Q: The target is a SnoaL-like domain-containing protein from Frankiaceae.

Target sequence: MDLADRLALGELPARYGDLIDDRNWRDLDQIFLADATFEIPGQVLDGLAEIRAFMVQARHPRTHIMTNIYVDETPDGVILRFRLVGMRPDGRISSGRYRDVVVRRPDGWRVARRVFTATPYEESA

Starting nanobody, numbered sequentially along the chain: QVQLQESGGGLVQAGGSLRLSCAASGNISSIKRMGWYRQAPGKEREFVAAIYSTGSTLYADSVKGRFTISRDNAKNTVYLQMNSLKPEDTAVYYCASGLRDYWGQGTQVTVSS

Predicted starting complex, target first:
């Protein structure tokens, strides 16, 4: 993987965060494949249409800050790992981790599978 | 492996109602996600509704407020209640489990004007 790819992959979490913060559900195809999966606590969203429906219905942090970004090349593909720091409307902080399987398309990188794990404050050691 | 069988399709006039059923051969209480999809002639299969093990539901915009997905774990069945049907709802309706790994055979819904 060249440096240009690593830079593009570093931007992907930030682009996702901005799309959600701007409530731009239409452009989520810049992030996810049409058949992407997105697992969150208690739900597995199957495909971009379902992901969009979830984003419309969900209560979101006001601001998504995506950080601690790692790109791992593995025999089974490219893995993107990063953290969420979410600012809620009441000023409280949401925390969690993403693990993405990403694939290269002619027009850029896309998420094929995503797993989000929430990190409650009291359970961090 | 899960086998899925849809039923309850048919011909209905616009404004009518139908209830689709999806019977599963396996225990659906352990399945995190069940969904309904539809495919009209010459079109791609599209998402209609999903229900999760948490009881949460999601709907495509085109059916929200008219369709209701539900599940009965004791009967191993997922339902789609379809109200205020329109001609554009005409399609073969499929249920799917998991990450679309297992599909039913489909049931035809035809809405006449």
């Amino acid at each position: 993987m060249d440096l240009a790819d690593r830079l593009a992959l570093g931007e992907l979490p930030a682009r996702y965060g901005d799309l959600i913060d701007d409530r731009n559900w239409r452009d989520l195809d810049q992030i996810f494949l049409a058949d992407a999966t997105f697992e969150i606590p208690g739900q597995v969203l199957d495909g971009l249409a379902e992901i969009r429906a979830f984003m419309v219905q969900a209560r979101h942090p006001r601001t998504h800050i995506m950080t601690n970004i790692y790109v791992d090349e593995t025999p089974d593909g490219v893995i993107l790992r990063f953290r969420l720091v979410g600012m809620r409307p009441d000023g409280r902080i949401s925390s969690g981790r993403y693990r993405d399987v990403v694939v290269r398309r002619p027009d850029g990188w896309r998420v094929a599978r995503r797993v989000f794990t929430a990190t409650p404050y009291e359970e961090s050691a | 492996q899960v086998q899925l069988q849809e039923s309850g399709g048919g011909l209905v006039q616009a404004g009518g109602s139908l209830r689709l059923s999806c019977a599963a051969s396996g225990n659906i209480s352990s399945i995190k996600r069940m969904g309904w999809y539809r495919q009209a002639p010459g079109k791609e299969r599209e998402f209609v509704a999903a229900i999760y093990s948490t009881g949460s539901t999601l709907y495509a915009d085109s059916v929200k407020g008219r369709f209701t997905i539900s599940r009965d774990n004791a009967k191993n069945t997922v339902y789609l209640q379809m109200n205020s049907l329109k001609p554009e709802d005409t399609a073969v309706y499929y249920c799917a489990s998991g990450l679309r790994d297992y599909w039913g055979q489909g049931t035809q819904v035809t809405v006449s004007s």

All structures and binding changes here are computed predictions, not measurements.

The first trial puts glycine in place of Arg100, in the binder's CDR3. What happens?

A: Arg100 lies against the target's Asp46, forming a salt bridge and a backbone hydrogen bond. The swap is predicted to impair binding, and no reliable pose emerges. Losing the charge pair and loosening the loop may both contribute. The starting design remains the reference, the best so far.

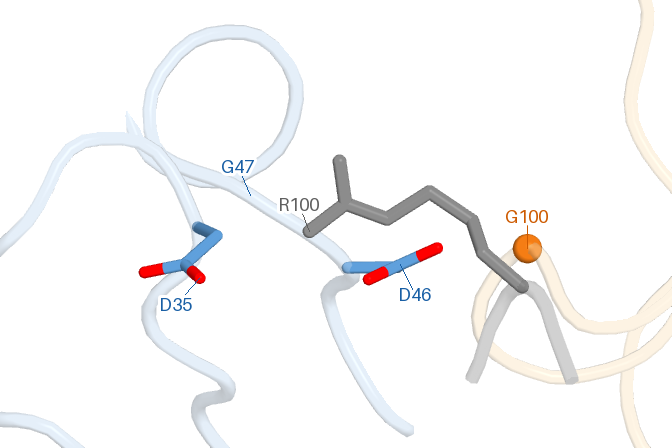
Glycine in place of Arg100 near target Asp35, Asp46 and Gly47, with the old side chain gray, the new orange and the target's residues blue. Dashes in these pictures mark polar contacts in a single prediction; the description keeps to bonds found in a majority of the models.

Q: What about lysine in place of Arg33, in CDR1?

A: Arg33 touches the target's Asp46 and forms a salt bridge with Glu50. The modelled interaction gets stronger, and this becomes the reference. Lys33 keeps the bridge and hydrogen-bonds to the backbone of target Val44. The binder's Tyr52 shifts its hydrogen bond from Glu50 to that same backbone, while its Tyr37 gains one to Glu50 and its Leu58 settles against Glu50. The slimmer cation probably lets these neighbors fit better.

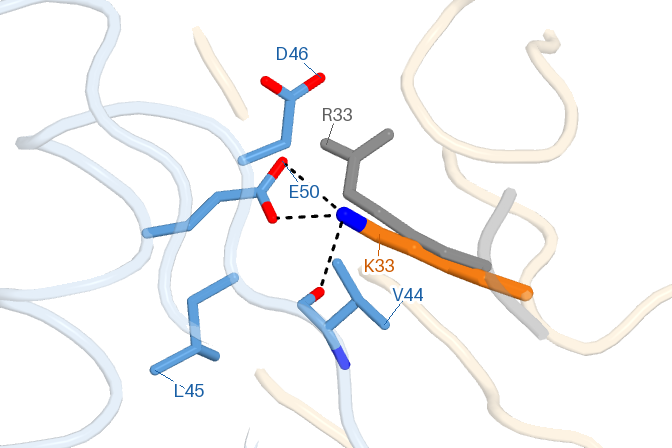
Lysine in place of Arg33, with target Val44, Asp46 and Glu50.

Q: And arginine in place of Leu99, in CDR3?

A: Leu99 rests on the target's Val44 and Asp46. The swap is predicted to improve binding greatly and joins Lys33 in the reference. Arg99 keeps both contacts and adds a salt bridge to Asp46. Its long stem can apparently do leucine's job while its tip complements the acid.

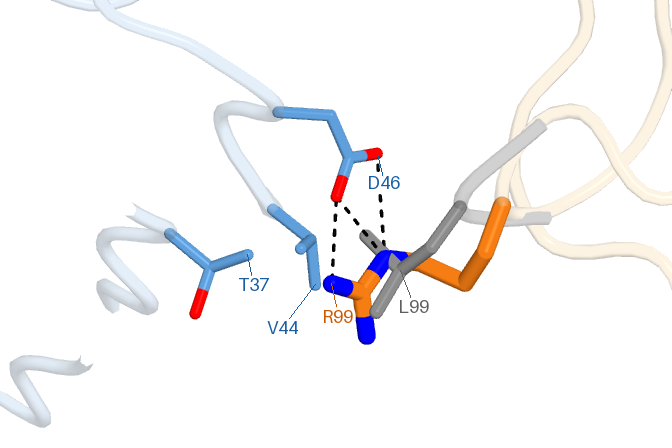
Arginine in place of Leu99, with target Thr37, Val44 and Asp46.

Q: How does glutamine in place of Tyr52, in CDR2, fare?

A: Tyr52 lies on the target's Gln43 and Val44 and hydrogen-bonds to the Val44 backbone. The calculation strongly disfavors the swap. Gln52 retains that bond and the Gln43 contact but stops packing on Val44, which the binder's Lys33 now touches. The hydrogen bond alone seems unable to replace the ring.

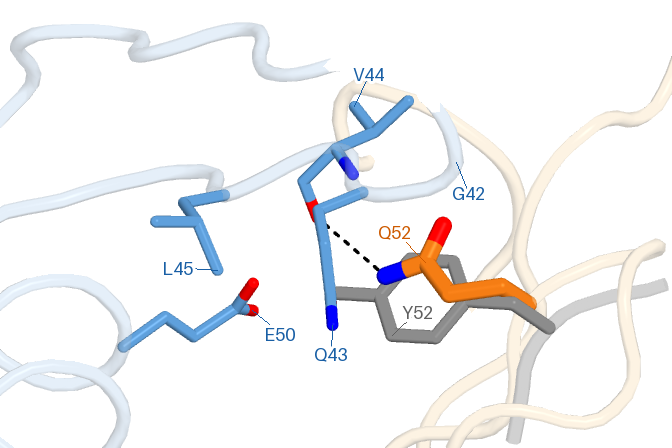
Glutamine in place of Tyr52, with target Gln43, Val44 and Leu45.

Q: What does asparagine in place of Leu58, also in CDR2, do?

A: Leu58 sits against Glu50, Ala53, Phe54 and Gln57 on a target helix. This swap is predicted to be deleterious. Asn58 hydrogen-bonds to the backbone of Glu50 and Phe54, but packs only on Ala53 and Phe54. Polar bonds are probably poor compensation on this largely nonpolar patch.

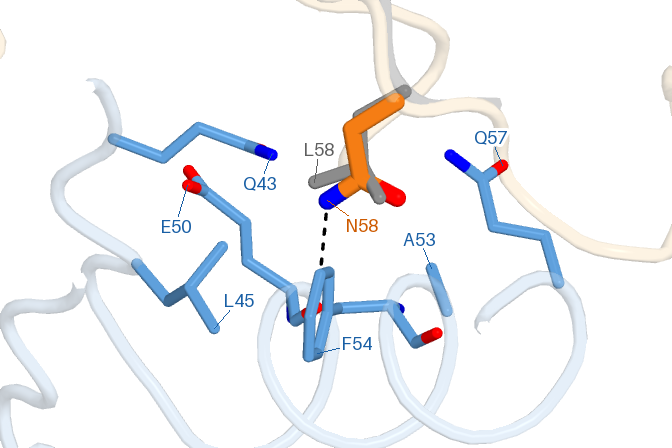
Asparagine in place of Leu58, with target Glu50, Ala53, Phe54 and Gln57.

Q: And tyrosine in place of Leu58?

A: From the same leucine contacts with the helix, the modelled interaction gets much weaker. Tyr58 reaches the target's Gln43 with a hydrogen bond but leaves Glu50. The binder's Phe47 picks up target Ala49, while its Tyr52 loses its packing on Val44. The larger ring may disturb the surrounding fit.

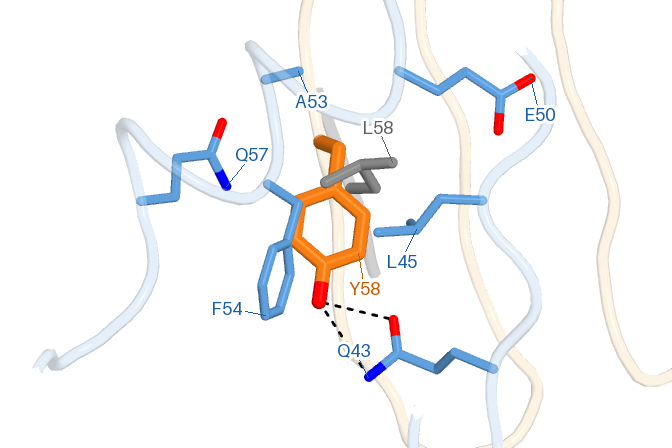
Tyrosine in place of Leu58, with target Gln43, Ala53, Phe54 and Gln57.

Q: What about serine in place of Tyr52?

A: This removes the ring covering the target's Gln43 and Val44. It is predicted to impair binding severely, and the model finds no dependable pose. Serine has a hydroxyl too, but presumably lacks tyrosine's reach and surface.

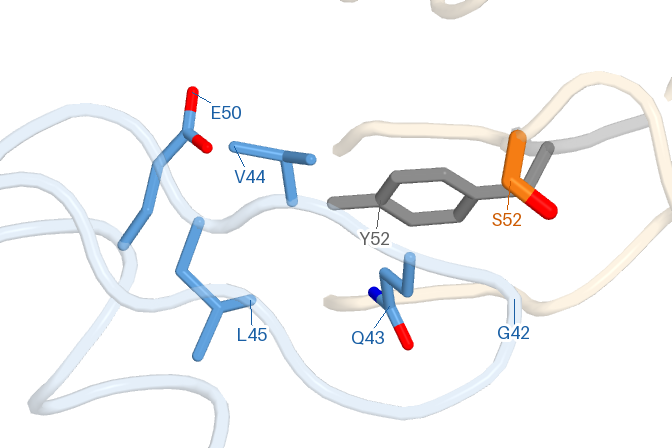
Serine in place of Tyr52, with target Gln43, Val44 and Leu45.

Q: How does phenylalanine in place of Lys32, in CDR1, turn out?

A: Lys32 has no consistent contact with the target. The calculation favors the swap, so the reference now carries Phe32, Lys33 and Arg99. The new ring lies across target Gly42, Gln43 and Val44, and the binder's Thr54 gains a hydrogen bond to the Gly42 backbone. A flat ring likely suits the backbone that glycine leaves exposed.

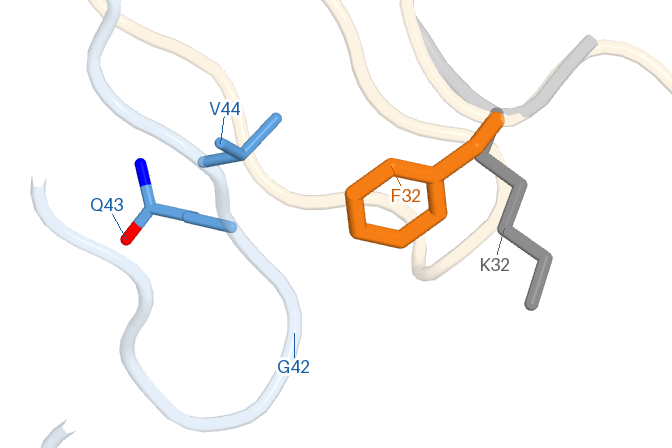
Phenylalanine in place of Lys32, with target Gly42, Gln43 and Val44.

Q: What if leucine goes back in place of Arg99?

A: Arg99 touches the target's Val44 and forms a salt bridge with Asp46. The reversal is predicted to be highly deleterious and gives no trustworthy pose. That agrees with the earlier comparison and points to the value of the charge.

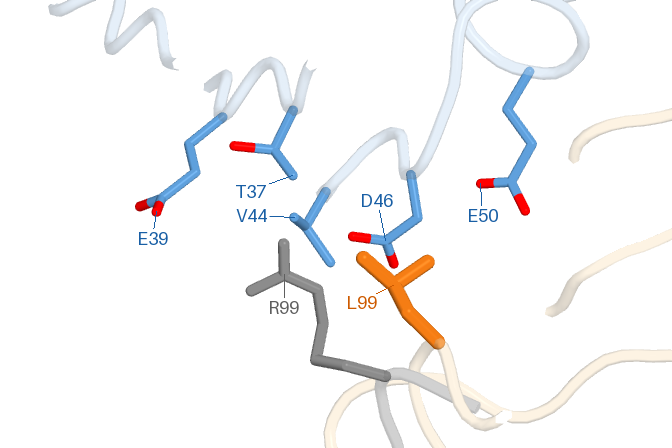
Leucine in place of Arg99, laid onto the earlier design's pose, with target Val44 and Asp46.

Q: And histidine in place of Tyr59, in CDR2?

A: Tyr59 hydrogen-bonds through its backbone to the target's Gln57. The swap is predicted to be neutral, and the reference stays. His59 only grazes Ala53 and Gln57. Since tyrosine's contact uses the main chain, the side chain may matter little.

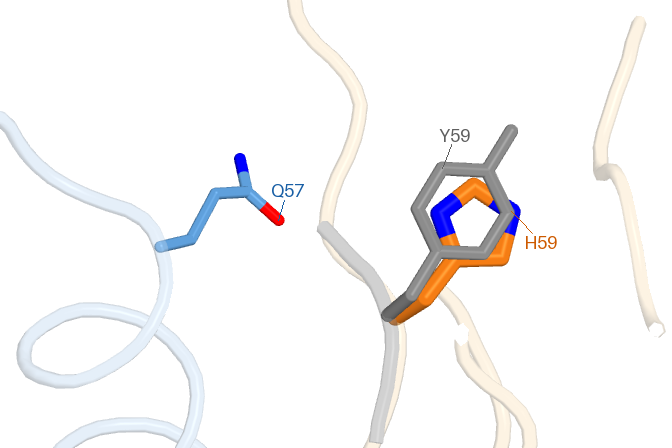
Histidine in place of Tyr59, with target Gln57.

Q: What does alanine in place of Arg99 do?

A: It takes away the side chain that meets the target's Val44 and Asp46. The modelled interaction gets far weaker, with no well-defined pose. Alanine probably supplies neither the reach nor the charge for this spot.

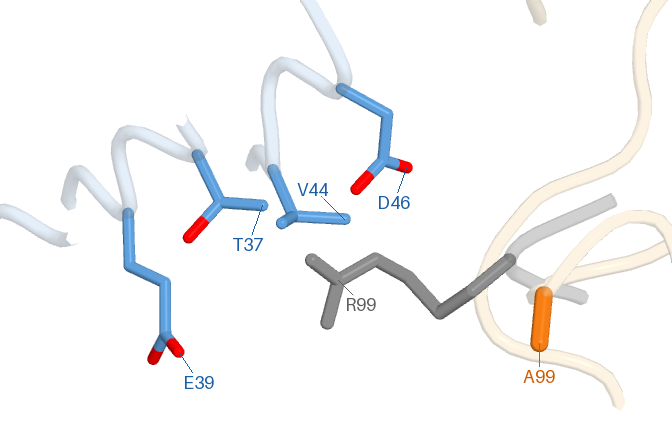
Alanine in place of Arg99, laid onto the earlier design's pose, with target Val44 and Asp46.

Q: How about valine in place of Tyr52?

A: Tyr52 still provides packing on target Gln43 and Val44, plus the bond to the Val44 backbone. Valine is heavily disfavored by the calculation, and its placement is uncertain. It is likely too short, and its side chain cannot hydrogen-bond.

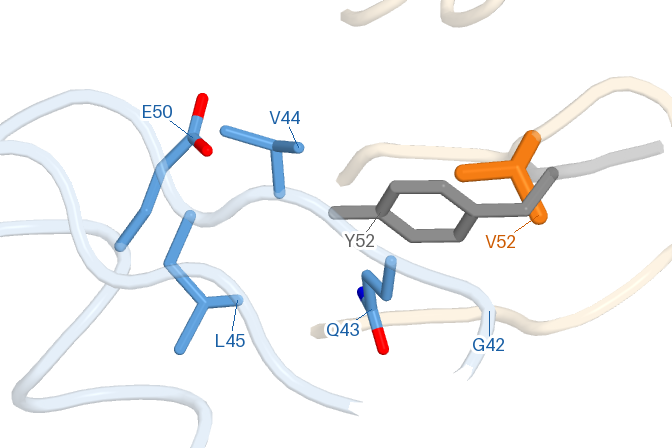
Valine in place of Tyr52, with target Gln43, Val44 and Leu45.

Q: And valine in place of Leu58?

A: Leu58 spans the target helix from Glu50 to Gln57. Shortening it is predicted to impair binding sharply. Val58 keeps Ala53, Phe54 and Gln57 but misses Glu50, and the binder's Thr54 loses its hold on target Gly42. With asparagine and tyrosine also losing ground, leucine's particular shape seems to count.

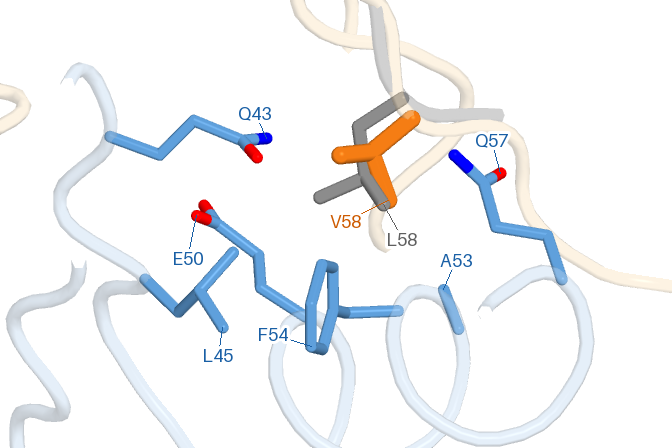
Valine in place of Leu58, with target Glu50, Ala53, Phe54 and Gln57.

Q: What happens with methionine in place of Tyr52?

A: The ring's contacts with target Gln43 and Val44 are again at stake. The modelled interaction gets weaker. Met52 touches only Gln43 and lacks the hydrogen bond, while the binder's Arg99 gains a contact with target Thr37 and a salt bridge to Glu39. Those gains may explain why methionine costs less than glutamine, though the contacts don't settle it.

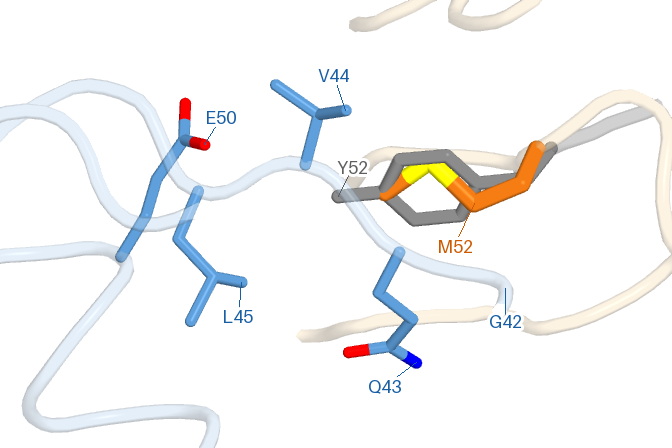
Methionine in place of Tyr52, with target Gln43, Val44 and Leu45.

Q: What about serine in place of Tyr52, now that Phe32 is present?

A: Both rings lie on the target's Gln43 and Val44. The swap is again predicted to be strongly deleterious, without a credible pose. Phe32 apparently cannot stand in for the tyrosine.

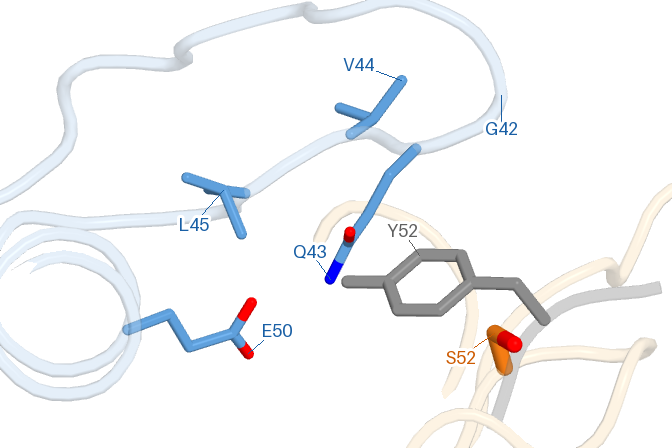
Serine in place of Tyr52, with target Gly42, Gln43 and Val44.

Q: And arginine back in place of Lys33?

A: In this reference, Lys33 forms salt bridges with target Asp46 and Glu50 and hydrogen-bonds to the Val44 backbone. The calculation disfavors the reversal by a wide margin, and no convincing pose results. The charge is unchanged, so arginine's bulkier tip is the likely problem. The starting design accommodates it, so Phe32 or Arg99 may leave less room.

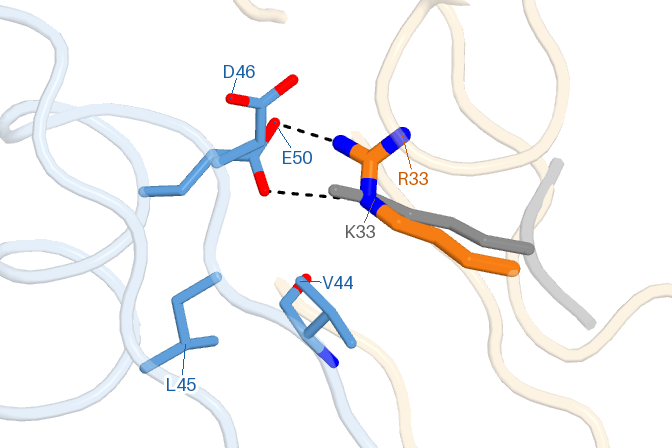
Arginine in place of Lys33, with target Val44, Asp46 and Glu50.

Q: How does tryptophan in place of Tyr52 do?

A: Tyrosine packs on target Gln43 and Val44 and bonds to the latter's backbone. The swap is predicted to impair binding. Trp52 preserves all of that and also touches Leu45, so the contacts don't explain the loss. Keeping a ring and a hydrogen-bond donor may be why it costs less than most replacements here.

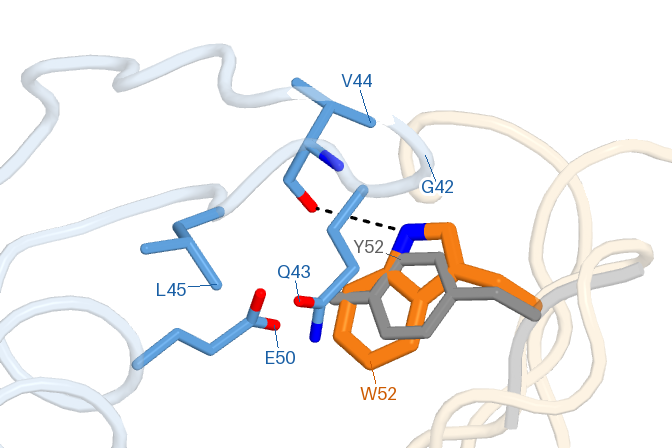
Tryptophan in place of Tyr52, with target Gln43, Val44 and Leu45.

Q: And isoleucine in place of Tyr52?

A: This gives up the ring and hydroxyl facing the target's Gln43 and Val44. The modelled interaction weakens greatly, and the pose is unresolved. As with valine, a branched nonpolar side chain seems a poor match for this strand.

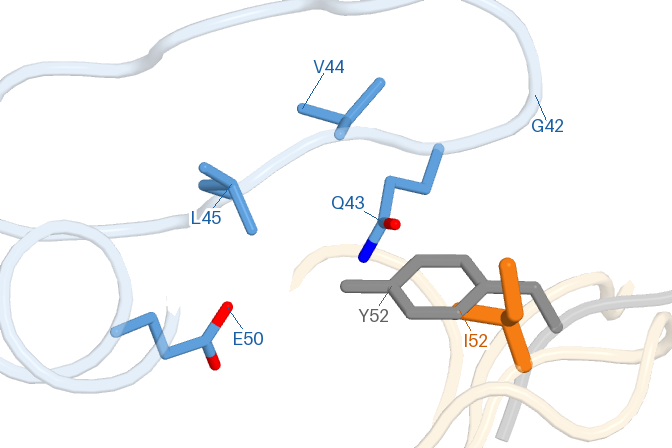
Isoleucine in place of Tyr52, with target Gln43, Val44 and Leu45.

Q: What about phenylalanine in place of Arg99?

A: Arg99 combines packing on target Val44 with the Asp46 salt bridge. The swap is predicted to be very deleterious and yields no reliable pose. Taken with leucine and alanine, it suggests that no size of nonpolar side chain replaces the charge.

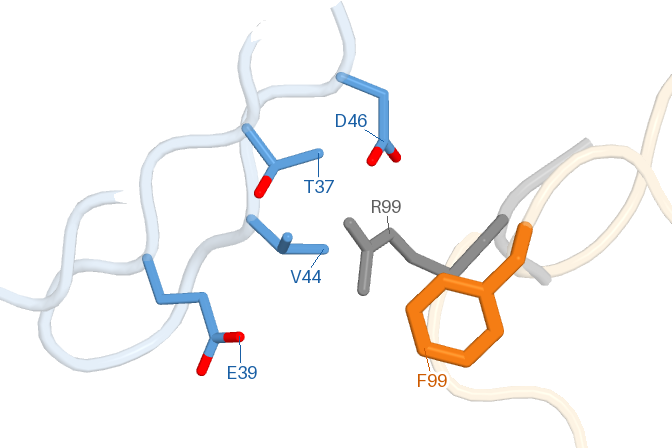
Phenylalanine in place of Arg99, laid onto the earlier design's pose, with target Val44 and Asp46.

Q: Which design is best overall?

A: The one carrying Phe32, Lys33 and Arg99. It is predicted to bind far better than the start, and its interface is modelled with confidence.

Final sequence: QVQLQESGGGLVQAGGSLRLSCAASGNISSIFKMGWYRQAPGKEREFVAAIYSTGSTLYADSVKGRFTISRDNAKNTVYLQMNSLKPEDTAVYYCASGRRDYWGQGTQVTVSS

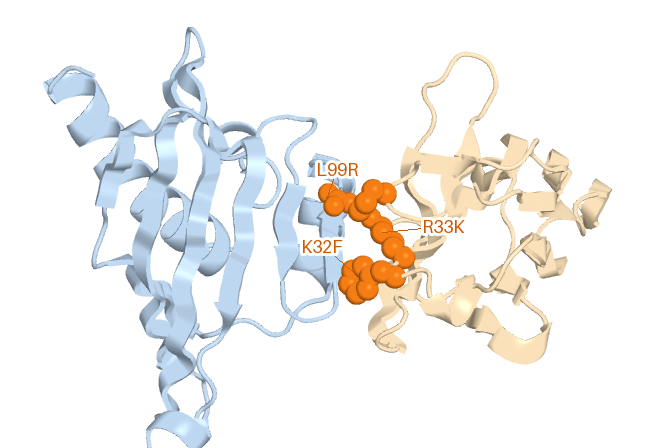
The whole final complex, with the target pale blue, the binder pale orange and side chains that differ from the start as orange spheres.

Q: What does this target want from a binder?

A: The predictions favor positive charge facing the target's Asp46 and Glu50, specifically lysine at binder position 33 and arginine at 99, with Arg100 retained. Along the target's Gly42 to Val44 they favor flat rings: phenylalanine at binder position 32, and tyrosine at 52, which also hydrogen-bonds to the backbone. Against the helix bearing Ala53 and Phe54, they prefer leucine at binder position 58, while 59 tolerates histidine.

They argue against glycine at 100, nonpolar residues at 99, arginine at 33, and asparagine, valine or tyrosine at 58. Every replacement tried at 52 is disfavored, especially glutamine and the short or branched ones. New hydrogen bonds or extra contacts bring no predicted gain when they come at the expense of fit.